A site that mixes exposed hydrophobic side chains, charges of both signs and a glycine-rich loop poses a chemical problem: a binder must cover the greasy surface while offering partners to the polar groups it takes out of water. Our target, an ATP-binding protein from Streptomyces, presents such a site to a 78-residue minibinder. All structures and effects on binding described here are computed estimates, and none has been tested by experiment.

Target sequence: MSSATAPHRVSAAPSLAVTLENTPEAAAVARDVAGDFLKGLGPPPDRDASDAVVLIVSELVTNAVRHTLTRTCTLSLAAAPGTVTVAVSDASPRPPCERNPDVRGEGGGFGWPMVRRLAVSTSVETSAQGKTVTAVVAREGRRSA

Starting binder: MKITLEDIIKEVKRFFAAFGKHYPSVNTSIESIEFMIEQVELRHKAGEISEEVARDALKYLREILAKLKERRKKEEAQ

Folding the sequences together gives this model.
Amino acid sequence: MSSATAPHRVSAAPSLAVTLENTPEAAAVARDVAGDFLKGLGPPPDRDASDAVVLIVSELVTNAVRHTLTRTCTLSLAAAPGTVTVAVSDASPRPPCERNPDVRGEGGGFGWPMVRRLAVSTSVETSAQGKTVTAVVAREGRRSA
Amino acid sequence: MKITLEDIIKEVKRFFAAFGKHYPSVNTSIESIEFMIEQVELRHKAGEISEEVARDALKYLREILAKLKERRKKEEAQ
Repeated sequence: MSSATAPHRVSAAPSLAVTLENTPEAAAVARDVAGDFLKGLGPPPDRDASDAVVLIVSELVTNAVRHTLTRTCTLSLAAAPGTVTVAVSDASPRPPCERNPDVRGEGGGFGWPMVRRLAVSTSVETSAQGKTVTAVVAREGRRSA
Repeated sequence: MKITLEDIIKEVKRFFAAFGKHYPSVNTSIESIEFMIEQVELRHKAGEISEEVARDALKYLREILAKLKERRKKEEAQ
């Protein structure tokens, strides 16, 4: 991997990727990153869509920190005309277990069901290099006229 | 191991803390509290929450929901 990231083929699409330390503070850092990203969009998503993105970022990063075998995870944000995509990646080689209850006794979270409620689509991709959880959020503009 | 009322209260606090320095909209808050009510009911039916804890948690969540709906009415009026 080169030390410089090549630009996307279309430079008008806003995106970012950040590496987060797997610490208790990771979700707070992720929320700040997401909030700044959304404020920088022109136009920013409506309030409900922005709230959904922030909540999803918090839930996905919290899940990655709790269940990863590695010291870091990567948060990616990308904007398109009708959507904001949130992706969180870790280097865990284990495939996801969609219906498996949390066998460590922590199964009380409402997080993944809430993410699925708020996103228009979700996906989990697994490779030898790790796992990526993706959620796509509609950024429907609200007409306030 | 069964879910306690303290666990439910922590989830509500975690929901609002998820926004950090941004407070969620009243609509987002209402939808999220309604979702939590659904989850309490489902987990009670599955045996993960006792009848007493479910009753207390639903009372707590419904009181929050009522205040949020009243706030939404005030915002819609002005």

At the start, the binder's first helix lays Phe15 and Phe19 against target Leu55. The following loop reaches target Arg47, Asp48 and Asp51, and the second helix meets target Phe110, Pro113, Met114 and Arg117. Each trial makes one or more swaps in the best design so far and is judged against it.

Trial 1 makes S32E+F35L, and predicted affinity falls sharply. Beforehand, both positions face target Met114 from the binder's second helix, with Phe35 also covering target Pro113 and Arg117. Afterward, the binder cannot be placed with confidence, so the new contacts are unknown. A carboxylate beside methionine and the loss of a broad aromatic face are both plausible costs, but we cannot separate them.

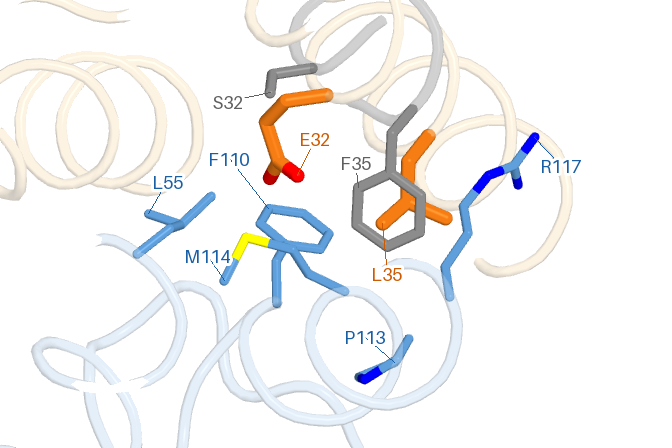
S32E+F35L near target Phe110, Pro113, Met114 and Arg117, with old side chains in gray, new ones in orange and target residues in blue. In every panel, a dashed line is a polar contact in that particular model; the text follows the consensus of the predictions, so the two can differ.

In trial 2, M36F is expected to help. Binder Met36, in the second helix, rests against target Phe110, and the new phenylalanine keeps that partner. Binder Phe15 also gains contact with target Glu59. A rigid ring may complement the target's aromatic side chain better than a flexible thioether does. The swap is carried forward.

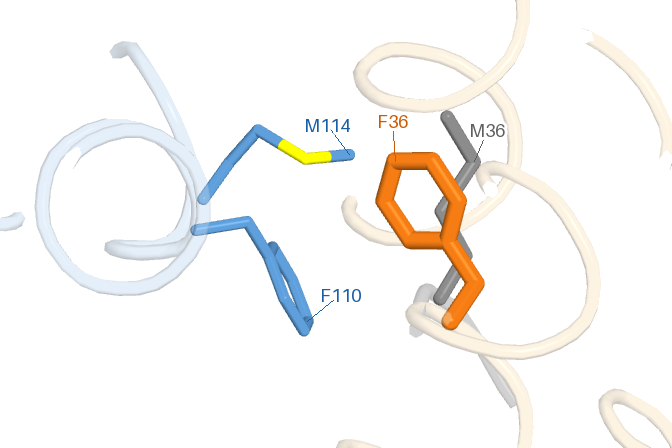
M36F beside target Phe110 and Met114.

With E11K+R14L in trial 3, predicted affinity decreases greatly. In the binder's first helix, Glu11 had touched target Phe110, while Arg14 formed a salt bridge with target Glu59. The altered complex has no reliable model. Leucine cannot form that bridge, and lysine reverses a charge, so either swap could contribute.

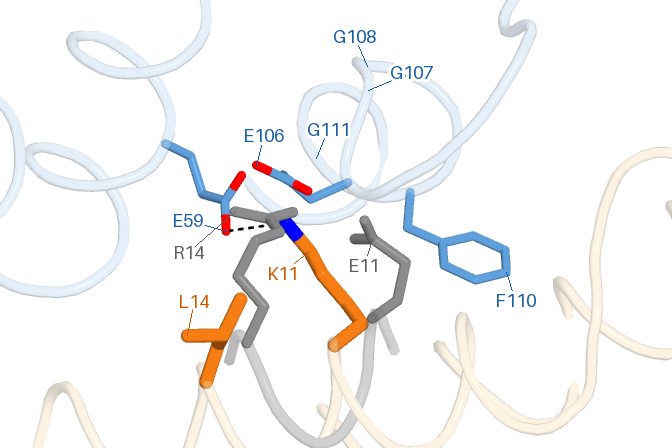
E11K+R14L with target Glu59, Glu106, Gly108 and Phe110.

Trial 4 introduces I3D, and predicted affinity falls. Binder Ile3, in the loop ahead of the first helix, only grazes target Gly108 and Phe110, and aspartate finds no lasting partner. Binder Glu11 gains contact with target Gly108, but binder Ile8 and Phe19 lose target Phe110 and Leu55, respectively. A peripheral residue may therefore influence how others pack.

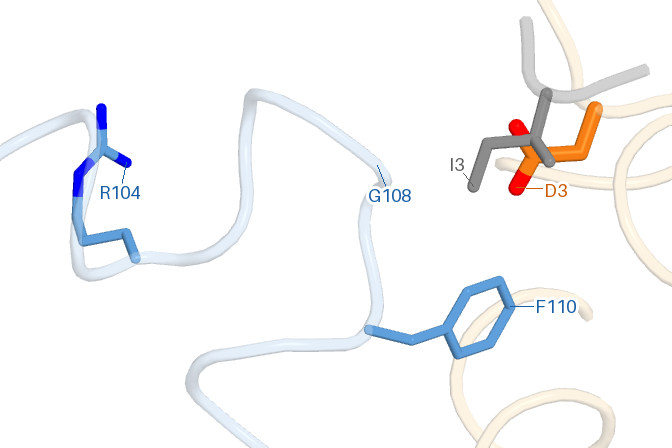
I3D near target Arg104, Gly108 and Phe110.

I8Y, in trial 5, is expected to hurt a great deal. Both isoleucine and tyrosine contact target Phe110 from the first helix. The differences lie elsewhere: binder Arg43 loses its hydrogen bond to the backbone of target Gly108, and binder Phe15 leaves target Glu59. Perhaps the larger ring disturbs the fit around the glycine-rich loop.

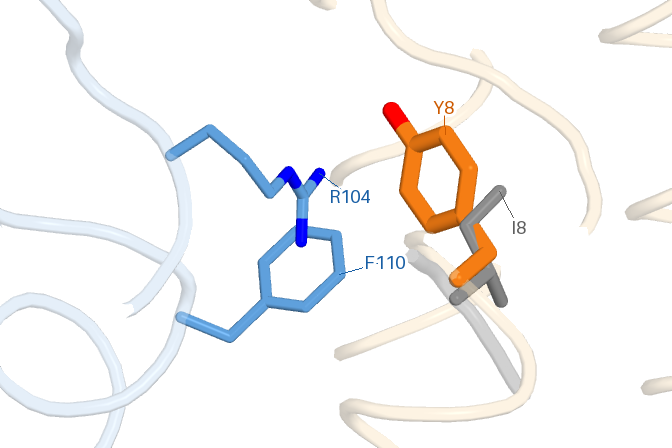
I8Y beside target Arg104 and Phe110.

Trial 6 tests I3Q, and predicted affinity decreases. Where isoleucine made only glancing contact, glutamine donates a hydrogen bond to the backbone of target Gly108, while binder Phe15 loses target Glu59. An exposed hydrogen bond often earns little, because both partners must give up bonds to water to form it.

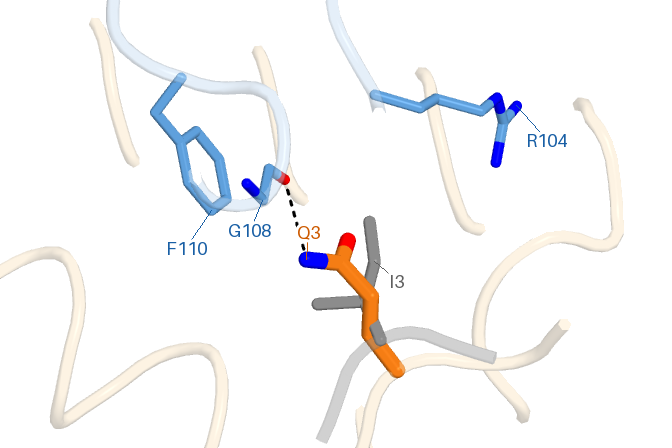
I3Q with target Arg104, Gly108 and Phe110.

In trial 7, I3R lowers predicted affinity. Arginine also bonds to the backbone of target Gly108, and the contact between binder Phe15 and target Glu59 again disappears. Acidic, neutral polar and basic replacements all fare worse than binder Ile3, which suggests that its hydrophobic character is what matters.

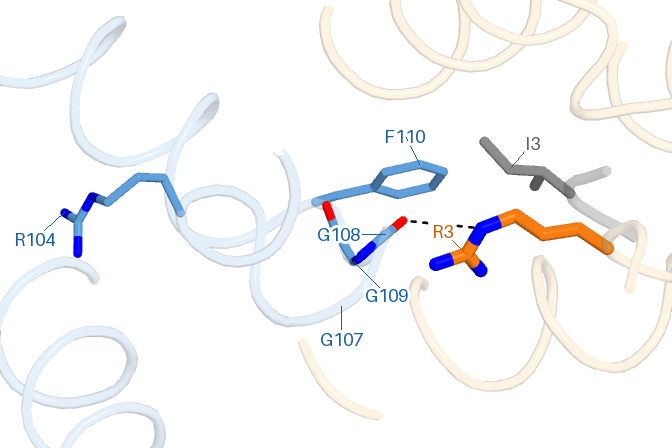
I3R alongside target Arg104, Gly107, Gly108, Gly109 and Phe110.

Trial 8 makes F36G, and predicted affinity falls steeply. The binder ring that lay against target Phe110 is gone, and glycine holds no stable contact in its place. Binder Glu11 picks up target Gly109, but binder Arg43 loses its bond to target Gly108 and binder Phe15 parts from target Glu59. Glycine probably leaves a cavity, and its flexible backbone may also weaken the helix.

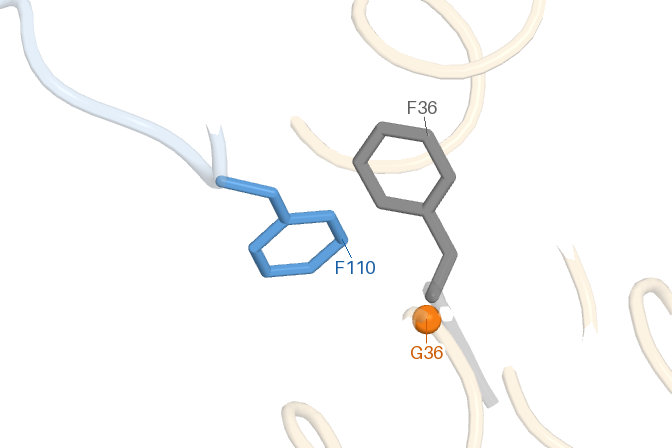
F36G next to target Phe110.

E11K alone, in trial 9, is expected to hurt badly. Lysine touches target Phe110 as glutamate did, yet binder Ile8 loses that ring, and binder Phe15 loses target Glu59 and Met114. Glutamate may suit the backbone amides of the target loop better. This swap is damaging even without R14L, so trial 3 cannot tell us what the salt bridge of binder Arg14 is worth.

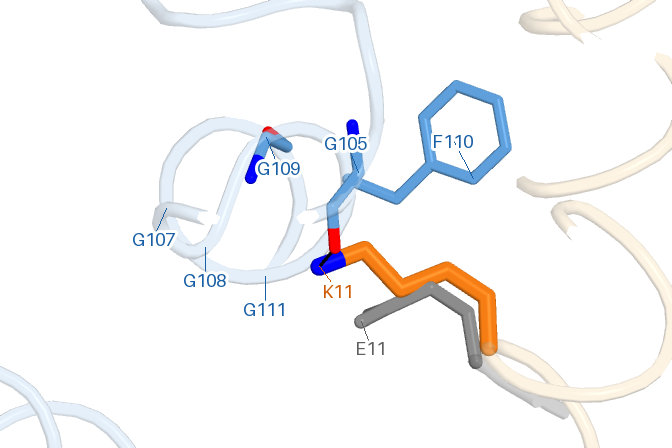
E11K near target Gly107, Gly108, Gly109 and Phe110.

Trial 10 combines I8T+F19A, and predicted affinity decreases. Both swaps shrink side chains in the first helix. Binder Thr8 scarcely reaches target Phe110, against which isoleucine had packed. Binder Ala19 gives up the ring's contacts with target Asp51, Val54 and Leu55 and merely brushes target Arg31. Among other adjustments, binder His22 meets target Val54, and binder Glu11 comes close to the like charge of target Glu59. Reduced hydrophobic burial is a likely cost, though neither swap is isolated.

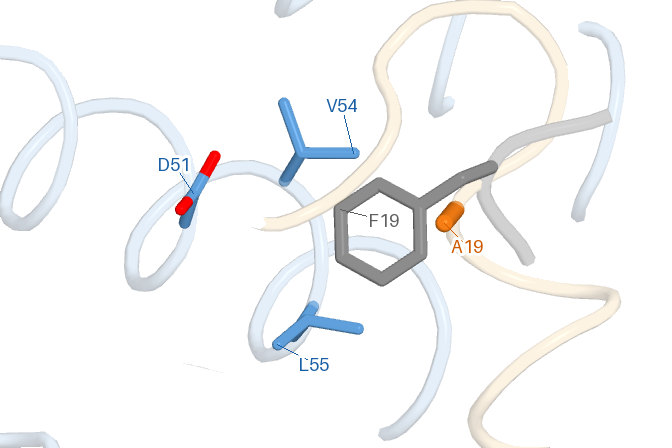
F19A with target Asp51, Val54 and Leu55.

With E31F in trial 11, predicted affinity rises. Binder Glu31, in the second helix, hardly engages target Arg117, whereas phenylalanine lies against both that residue and target Leu118. Arginine offers methylene groups and a flat guanidinium face as well as a charge, so a ring can be a good neighbor. The gain comes even though binder Ile8 loses target Phe110, and E31F joins M36F in the best design so far.

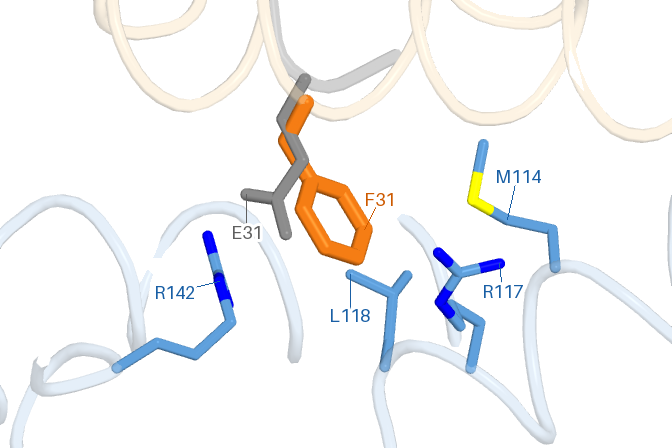
E31F among target Met114, Arg117 and Leu118.

Trial 12 pairs S25P+F31K, and predicted affinity falls a long way. In the loop between the helices, binder Ser25 had contacted target Arg47 and hydrogen-bonded to target Asp48 and Asp51, reaching the latter through its backbone too. Proline has neither a hydroxyl nor an amide hydrogen, and only skims target Arg47 and Asp51. Binder Lys31, meanwhile, keeps none of the ring's packing on target Arg117 and Leu118. The binder shifts position, bringing its Phe19 against target Arg31. With separate patches disrupted together, the blame cannot be apportioned.

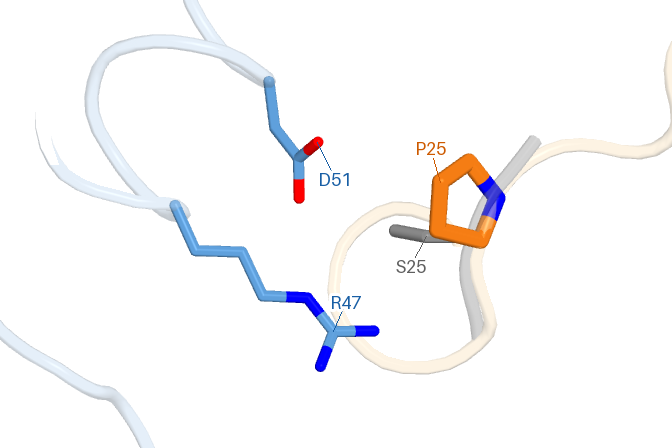
S25P near target Arg47 and Asp51, with the old binder superimposed on the new pose.

In trial 13, P24D brings a large decrease in predicted affinity. Binder Pro24, in the same loop, lightly touches target Arg47 and Asp51. Aspartate forms a salt bridge with the arginine but also sits near the negative charge of Asp51, and binder Phe19 loses target Asp51 and Val54. Repulsion, or the loss of proline's backbone constraint, may outweigh the new bridge.

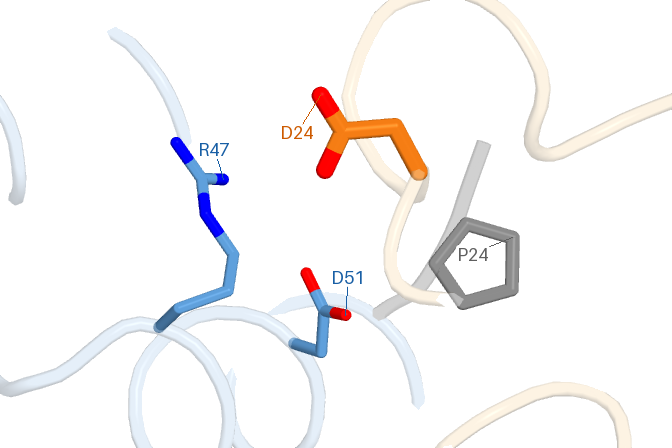
P24D beside target Arg47 and Asp51.

F36M+R43L, in trial 14, is expected to hurt severely. Both second-helix positions still contact target Phe110, but leucine cannot replace the hydrogen bond from binder Arg43 to the backbone of target Gly109. Binder Phe15 also loses target Glu59 and Phe110. Trial 2 already favors phenylalanine over methionine at position 36, so the missing bond may be only part of the cost.

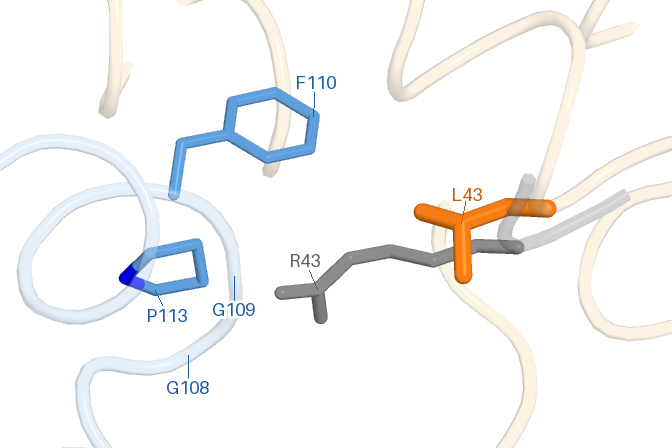
R43L with target Gly108, Gly109, Phe110 and Pro113.

Trial 15 makes F16Y+S32A, and predicted affinity increases. Binder position 16, in the first helix, has no persistent target contact with either ring, and position 32 only brushes target Met114 before and after. Elsewhere, binder Ile8 regains target Phe110 and binder Phe36 reaches target Met114, while binder Phe15 loses target Glu59 and Phe110. These contacts do not clearly explain the gain. Alanine's preference for helices might contribute, but neither swap can be credited alone, and both are kept.

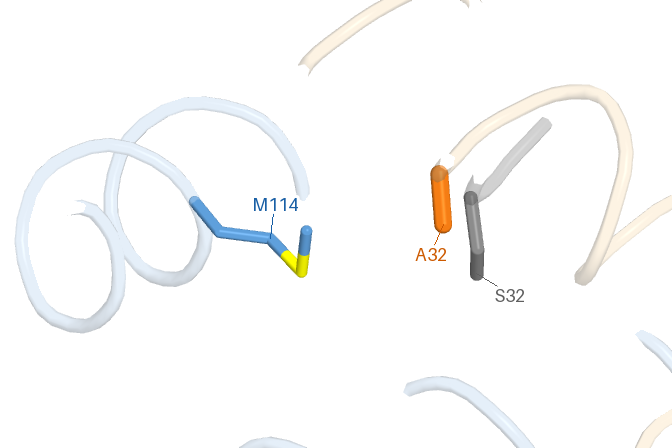
S32A next to target Met114.

In trial 16, F31E makes predicted affinity fall. Binder Phe31 had covered target Met114, Arg117 and Leu118, and glutamate trades this for a salt bridge with Arg117. The result agrees with trial 11: burying this patch appears to be worth more than pairing its charge.

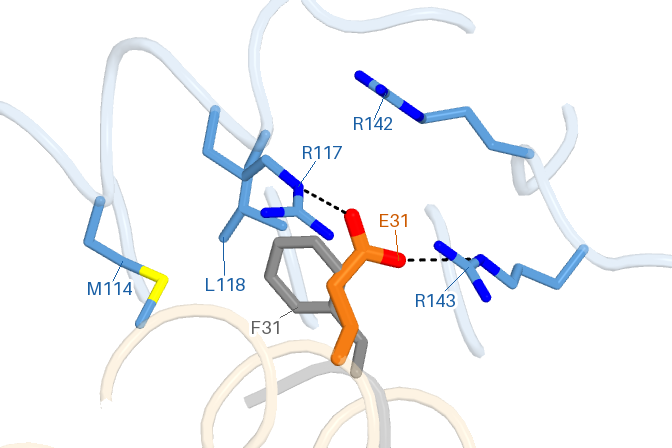
F31E near target Met114, Arg117 and Leu118.

Trial 17 introduces P24Y, and predicted affinity decreases sharply. Unlike proline, which just grazes target Arg47 and Asp51, tyrosine settles onto target Asp51, Val54 and Leu55. The binder moves, and its Phe19 loses exactly those partners, so the new ring seems to displace an existing one. Both replacements of binder Pro24 disturb Phe19, suggesting that proline helps keep this region in register.

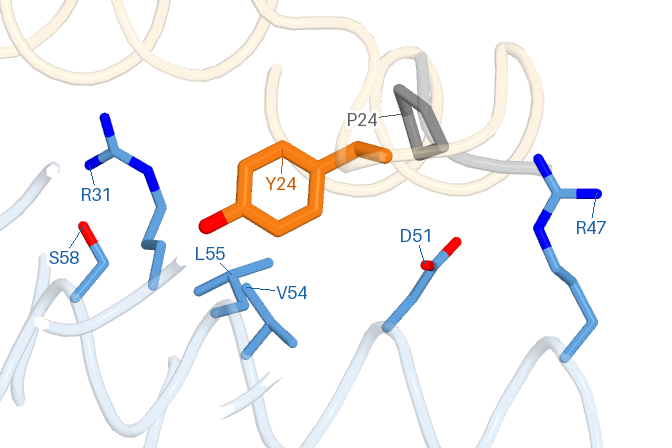
P24Y with target Arg47, Asp51, Val54 and Leu55.

The best design overall comes from trial 15 and carries F16Y+E31F+S32A+M36F. Its predicted affinity is far higher than that of the start, and its interface is modeled with confidence.

Final binder: MKITLEDIIKEVKRFYAAFGKHYPSVNTSIFAIEFFIEQVELRHKAGEISEEVARDALKYLREILAKLKERRKKEEAQ

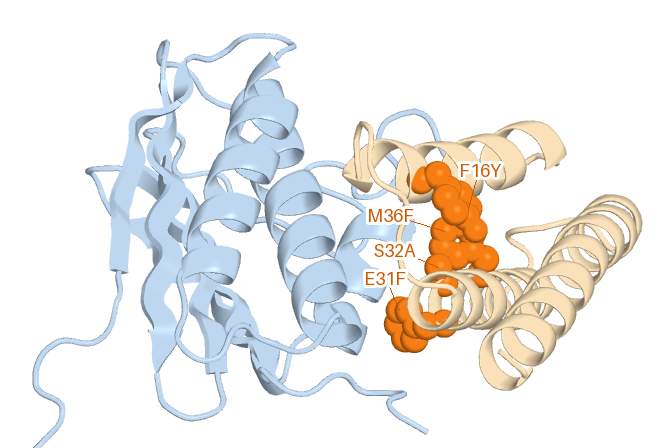
The final complex, with the target in pale blue, the binder in pale orange and the side chains of F16Y+E31F+S32A+M36F as orange spheres.

What does this target want from a binder? The predictions favor aromatic cover along the binder's second helix: Phe31 on target Met114, Arg117 and Leu118, and Phe36 in the region of target Phe110 and Met114. Single swaps support both choices. Binder Phe35 extends that cover to target Pro113, while binder Phe15 and Phe19 cover the patch around target Leu55, though their individual contributions are not isolated. The models also prefer isoleucine at binder positions 3 and 8, proline at 24, and Tyr16 and Ala32 as a pair.

Around this packing, the favored design places specific polar groups. Binder Glu11 and Arg43 hydrogen-bond to the backbone of the target's glycine-rich loop, and binder Ser25 and Thr28 offer small hydroxyl side chains to target Asp51. Binder Arg14 and Glu38 form salt bridges with target Glu59 and Arg117, respectively.

The predictions disfavor a positive charge at binder position 11, polar residues at 3, a bulky tyrosine at 8, glycine at 36, a charge in place of the ring at 31, and aspartate or tyrosine at 24. Here, a new hydrogen bond or salt bridge is not expected to help when it comes at the price of existing packing.